# Nanobody mutants against a Secundilactobacillus DUF2187 protein

The target is a DUF2187 domain-containing protein from Secundilactobacillus.

Target sequence: MGEMSEIGAGRLVRCQHAQMRKSFIGRVHRVFGNRLVVEVMNFHFHDRRVVEQNQYKMVVEANDAKAMPIISCQQRKG

Starting nanobody, numbered sequentially along the chain: QVQLVESGGGLVQAGGSLRLSCAASGSTFGIQLMGWYRQAPGKQRELVAAISSIGSTAYADSVKGRFTLSRDNAKNTVYLQMNSLKPEDTAVYYCNVNLDPSYWGQGTQVTVSS

All structures and binding outcomes here are predictions from modelled interfaces, not measurements.

## CDR1 and CDR2 against the target's strands

The first mutant combines L33F in CDR1 with P101M in CDR3, and ranks far lower than the starting design, which serves as the template. In the template, the binder's L33 rests against the target's I25, M41 and N42, while P101 only grazes the target's I71 and Q75. A rigid phenyl ring may fit poorly where leucine sat, and losing proline may loosen CDR3. The mutant cannot be placed reliably on the target, so neither idea can be checked against new contacts.

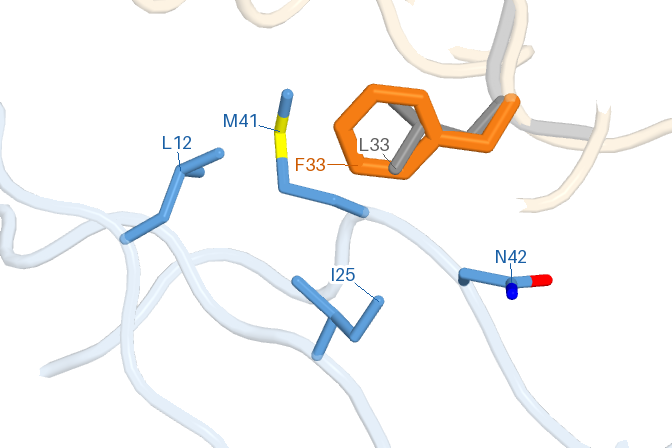
L33F laid onto the template's pose, with the old side chain gray, the new one orange and the target's L12, I25, M41 and N42 blue. Each close-up shows one of several predicted models, with close polar atoms joined by dashes; the text goes by what most predictions agree on, which may be fewer bonds.

Pairing L33F with S56V in CDR2 is also expected to hurt badly. The binder's S56 hydrogen-bonds to the target's E39 and lies against its M41, and valine has no hydroxyl to keep that bond. The binding mode is again uncertain. Phenylalanine is common to both mutants, which makes it suspect, though it is never tested alone.

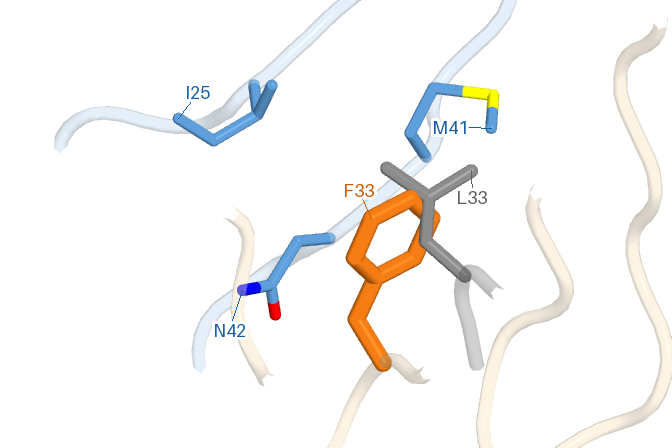
L33F beside the target's I25, M41 and N42.

With I51P and S56G, both in CDR2, the nanobody is expected to be a much weaker binder. Glycine removes the side chain that reaches the target's E39 and M41. The binder's I51 only brushes M41, so any harm from proline probably comes through the backbone, where it removes an amide hydrogen and can distort a strand. No dependable complex emerges.

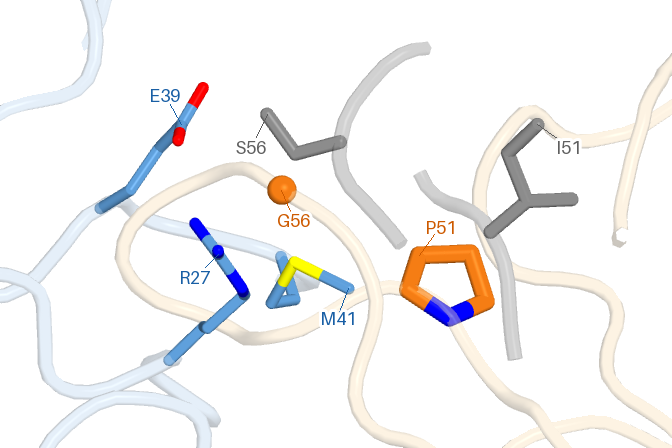
S56G and I51P laid onto the template's pose, near the target's R27, E39 and M41.

Q32V with T57W ranks far below the template. The binder's Q32 lies along the target's N42 and F43, hydrogen-bonding to N42 and to the backbone of F43, and a valine side chain can make neither bond. The binder's T57 bonds to the target's R27 through its backbone, which tryptophan could still do unless its bulk displaces the loop. The model finds no convincing placement.

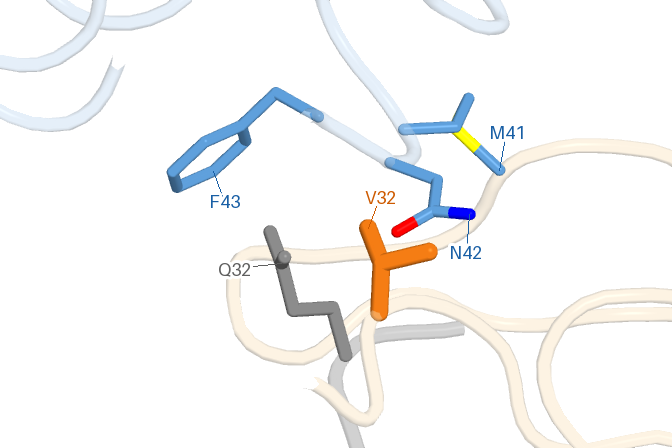
Q32V laid onto the template's pose, next to the target's M41, N42 and F43.

L33R and S52D together are expected to hurt greatly. The binder's L33 and S52 both lean on the target's M41, and L33 also covers I25. The mutations bring charges to this largely nonpolar patch, where shedding their water would be costly. That is a plausible cause, although the mutant's own contacts are unresolved.

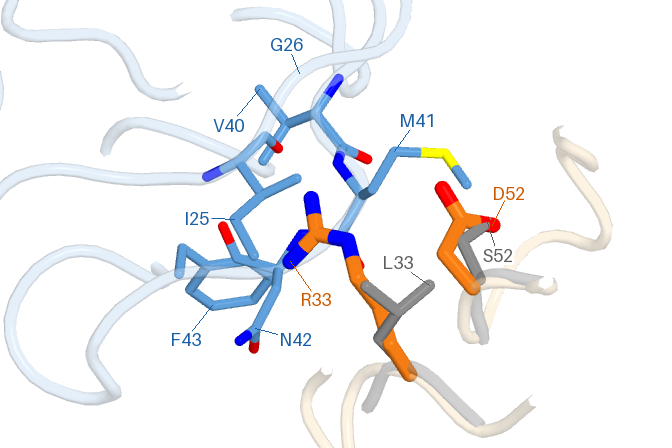
L33R and S52D laid onto the template's pose, with target residues including I25, M41 and N42.

The CDR2 mutant A50W with I54Y ranks lower than the template. The binder's A50 just reaches the target's M41, and I54 sits against the target's Y56. Tyrosine could in principle stack on that ring, but two added aromatics may crowd the loop. The drop is smaller than the earlier ones, yet the docking is still too uncertain to interpret.

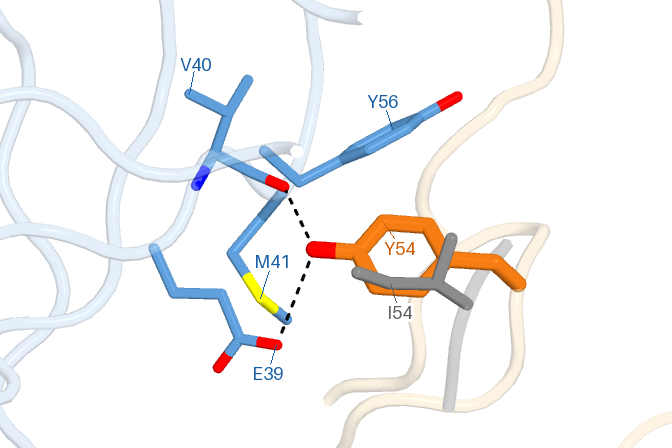
I54Y near the target's E39, V40, M41 and Y56.

Combining L33S with S52D is expected to give a far weaker binder, again without a trustworthy pose. Serine is too small and polar to replace leucine's cover of the target's I25 and M41, and aspartate once more puts a charge beside M41. Since both mutants carrying S52D also change position 33, the blame cannot be divided.

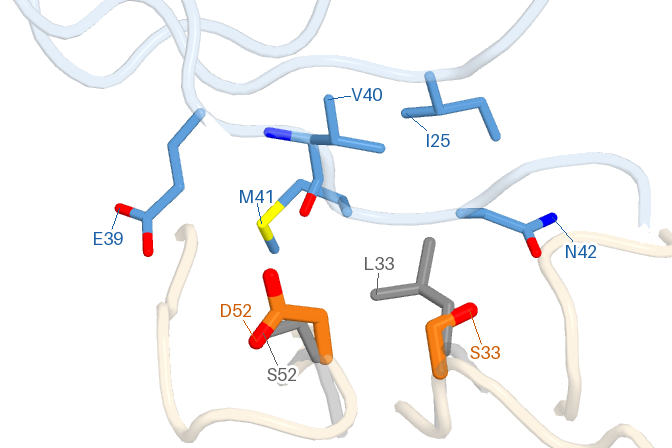
L33S and S52D laid onto the template's pose, with target residues including I25, M41 and N42.

## The loops around the target's I25, M41 and N42

L33I with N98D in CDR3 is expected to help, and this mutant becomes the template. Isoleucine keeps leucine's contacts with the target's I25, M41 and N42. The binder's N98 lay against N42 and bonded to it through the backbone, whereas D98 makes no lasting target contact. The bond from the binder's Q32 to N42 also goes.

The gains appear in the framework. The binder's Y37 meets the target's S72, Q44 meets the target's I71, and R45 forms a backbone-to-backbone hydrogen bond with S72. A small change in how the nanobody sits may favor this edge of the interface, but neither mutation can be credited separately.

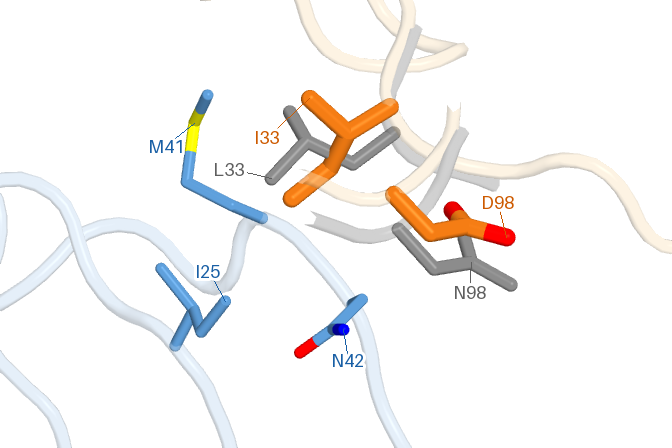
L33I and N98D with the target's I25, M41 and N42.

Adding I33M and S56E to this template is expected to hurt severely. Methionine keeps position 33 nonpolar for the target's I25 and M41. Glutamate, however, replaces a serine that hydrogen-bonds to the target's E39, which could set two negative charges side by side. Repulsion is a reasonable guess, though no reliable structure supports it.

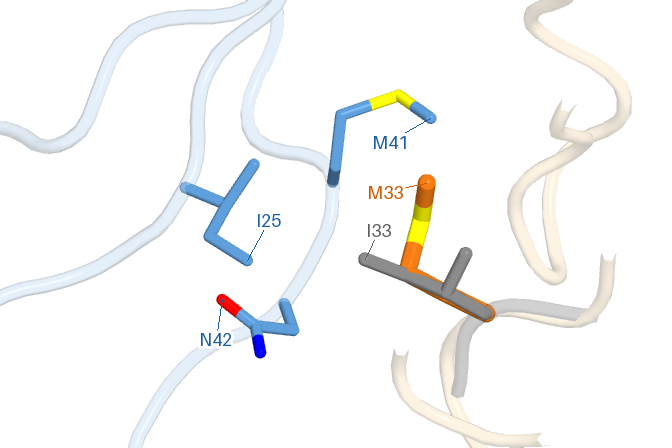
I33M laid onto the template's pose, against the target's I25, M41 and N42.

Q32P with S56Y ranks far lower, and its position on the target is unclear. Proline cannot supply the hydrogen bond from the binder's Q32 to the backbone of the target's F43, and it constrains CDR1. Tyrosine has a hydroxyl, but carries it much farther out than the serine that bonds to the target's E39.

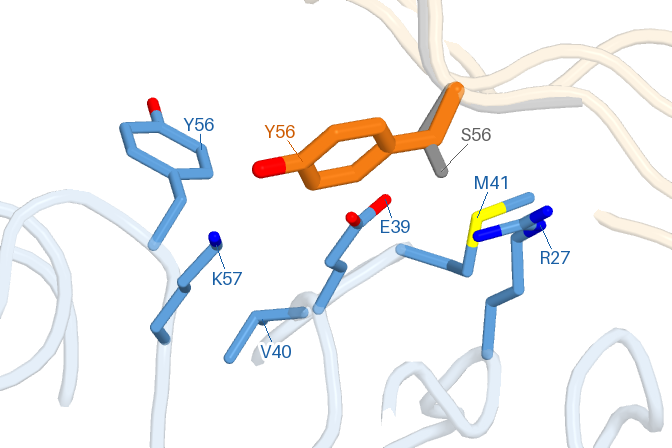
S56Y laid onto the template's pose, with target residues including R27, E39, M41 and Y56.

The mutant with I31G and I54P is expected to bind much more weakly. The binder's I31 has no steady hold on the target, so glycine would presumably act by making CDR1 more flexible. Proline removes the isoleucine that rests on the target's Y56 and restricts the CDR2 turn. The prediction does not settle on a bound arrangement.

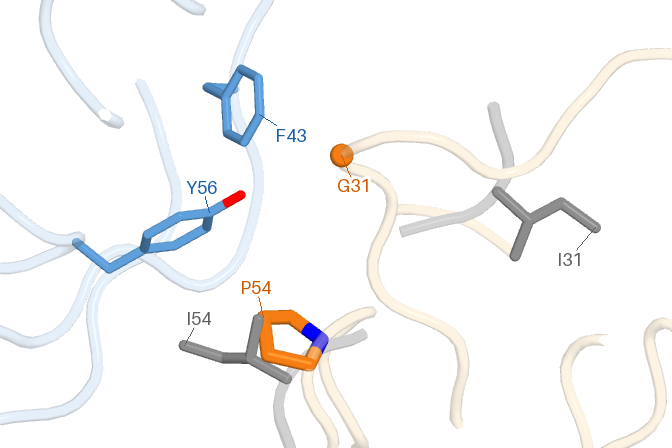
I54P and I31G with the target's F43 and Y56.

I31G combined with L99T in CDR3 likewise ranks far below the template, with no credible docking. In this template, the binder's L99 only skims the target's L12, I25 and M68. Neither replaced residue has a firm contact to lose, so the contacts do not explain the drop.

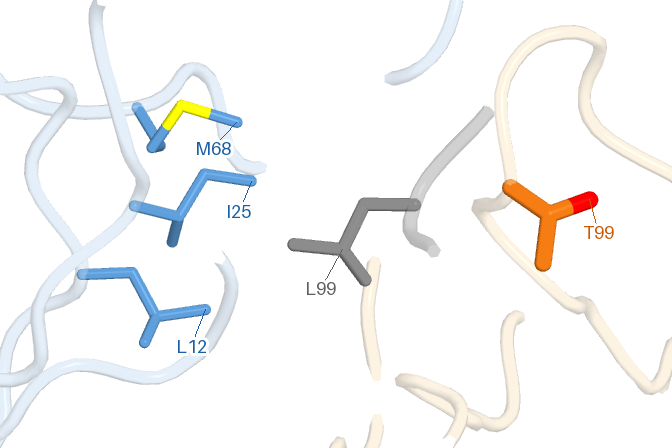
L99T laid onto the template's pose, near the target's L12, I25 and M68.

Restoring leucine through I33L, alongside S102R, is expected to hurt. L33 still covers the target's I25 and M41 but loses touch with N42, and binder position 102 stays clear of the target as either serine or arginine. The binder's L47 now meets the target's L12, S56 meets M41, and D98 hydrogen-bonds to N42. In exchange, the framework contacts from Y37, Q44 and R45 to the target's I71 and S72 disappear. These are the contacts that arrived with isoleucine, which suggests that position 33 influences how the framework sits, although S102R may contribute.

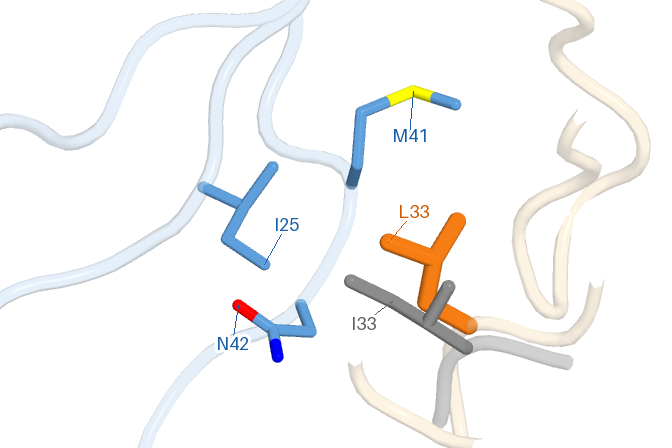
I33L beside the target's I25, M41 and N42.

When I33L comes with Q32V, the mutant ranks far lower. Leucine keeps the contacts with the target's I25, M41 and N42. Valine still touches N42 and F43, but without the bond to the F43 backbone. The nanobody shifts, bringing its F29 against the target's F45, S56 against M41, and D98 into a hydrogen bond with N42. It loses the hold of Y37 and R45 on the target's S72, and a backbone bond between L47 and the target's I70. The steeper fall than in the previous mutant hints that valine suits position 32 poorly.

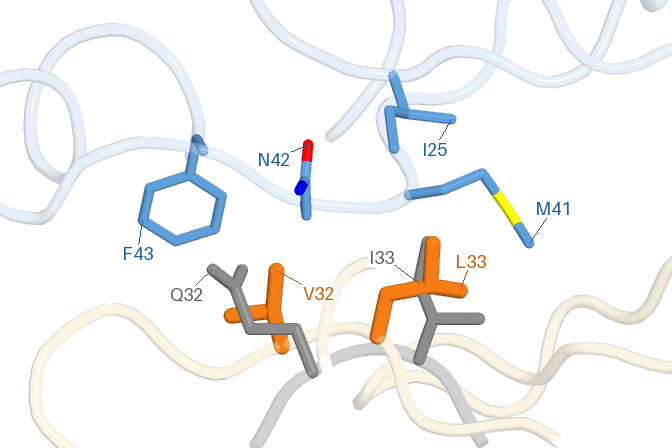
I33L and Q32V with the target's I25, M41, N42 and F43.

I33M together with L99T is expected to make a much stronger binder, and this mutant becomes the template. M33 keeps the contacts with the target's I25, M41 and N42 and adds a hydrogen bond from its backbone to N42. T99 leaves the target's L12, I25 and M68 and only grazes H44. The pose shifts so that the binder's F29 meets the target's F45, E46 meets I70, and L47 meets L12. Methionine's flexible, unbranched chain may let the loop settle closer to N42.

The binder's Q32 loses its bond to the F43 backbone, and Y37 and R45 lose the target's S72, so these contacts are dispensable in this pose. Each mutation appeared earlier in a much lower-ranked mutant. Either their partners there, S56E and I31G, did the damage, or M33 and T99 work only together.

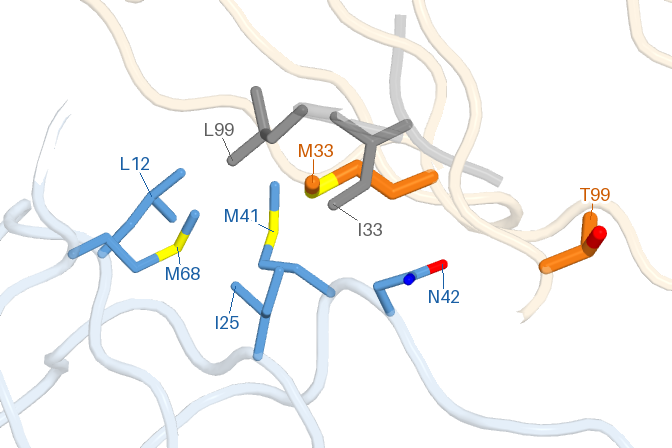
I33M and L99T with the target's L12, I25, M41, N42 and M68.

## CDR2 beside the target's R27, E39 and M41

On this template, A50H with S56R is expected to hurt greatly. The binder's A50 lightly touches the target's L12 and M41, and S56 now only brushes R27, E39 and M41. Arginine might pair with E39, but it would also approach the positive R27, and histidine needs much more room than alanine. With the pose undetermined, crowding and repulsion remain conjecture.

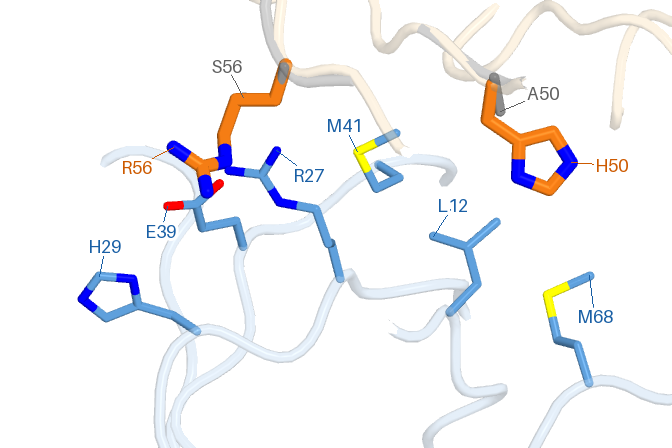
S56R and A50H laid onto the template's pose, with target residues including L12, R27, E39 and M41.

I51P with S53G ranks far lower and cannot be docked with confidence. The binder's I51 has only marginal contact with the target's M41, as does S53 with the target's Y56. So little direct contact is at stake that a disturbed CDR2 backbone is the likelier cause, consistent with the earlier I51P mutant.

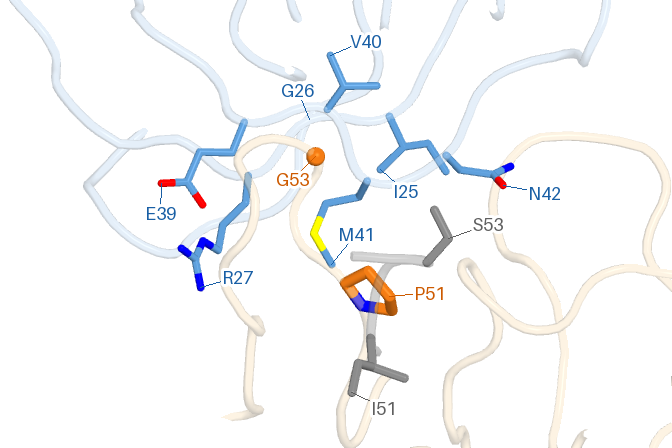
S53G and I51P laid onto the template's pose, with target residues including R27, E39 and M41.

## What the target wants from a binder

The highest-ranked design carries L33M, N98D and L99T. It ranks far above the starting nanobody, and its interface is predicted with confidence.

Final sequence: QVQLVESGGGLVQAGGSLRLSCAASGSTFGIQMMGWYRQAPGKQRELVAAISSIGSTAYADSVKGRFTLSRDNAKNTVYLQMNSLKPEDTAVYYCNVDTDPSYWGQGTQVTVSS

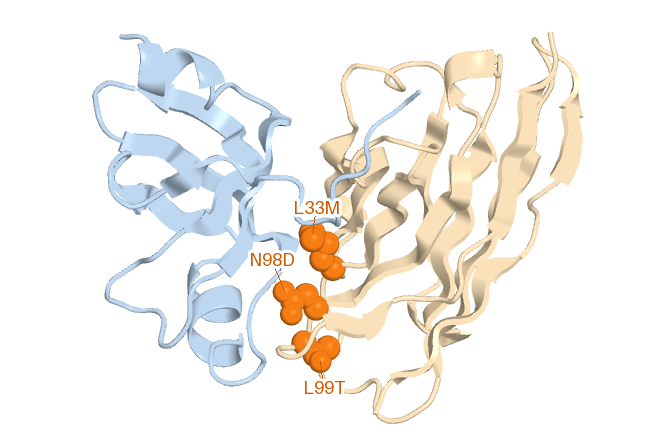
The whole final complex, with the target pale blue, the binder pale orange and the side chains that differ from the start as orange spheres.

The predictions favor a nonpolar, non-aromatic side chain at binder position 33, over the target's I25, M41 and N42. Methionine does best, in company with T99 and D98, and the backbones of both M33 and D98 hydrogen-bond to N42. Mutants with phenylalanine, arginine or serine at 33 all rank far lower. Glutamine remains the favored neighbor at 32, lying along the target's N42 and F43.

Around this center, the modelled interface uses hydrophobic side chains: the binder's F29 on the target's F45, I54 on Y56, and L47 and A58 on L12. The binder's S52 rests on M41, E46 lies against I70, and the T57 backbone bonds to R27. Two binder aspartates form salt bridges, D61 with the target's R11 and D100 with its K22.

The predictions also favor leaving CDR2 as it is, with small residues at 50, 52 and 56. Every mutant that alters this loop ranks lower, whether it adds bulk, charge, proline or glycine. Glycine at 31 and valine or proline at 32 look equally unpromising. All of these mutations were tested in pairs, so each warning is provisional: M33 and T99 each appear in a very poor mutant as well as in the best one.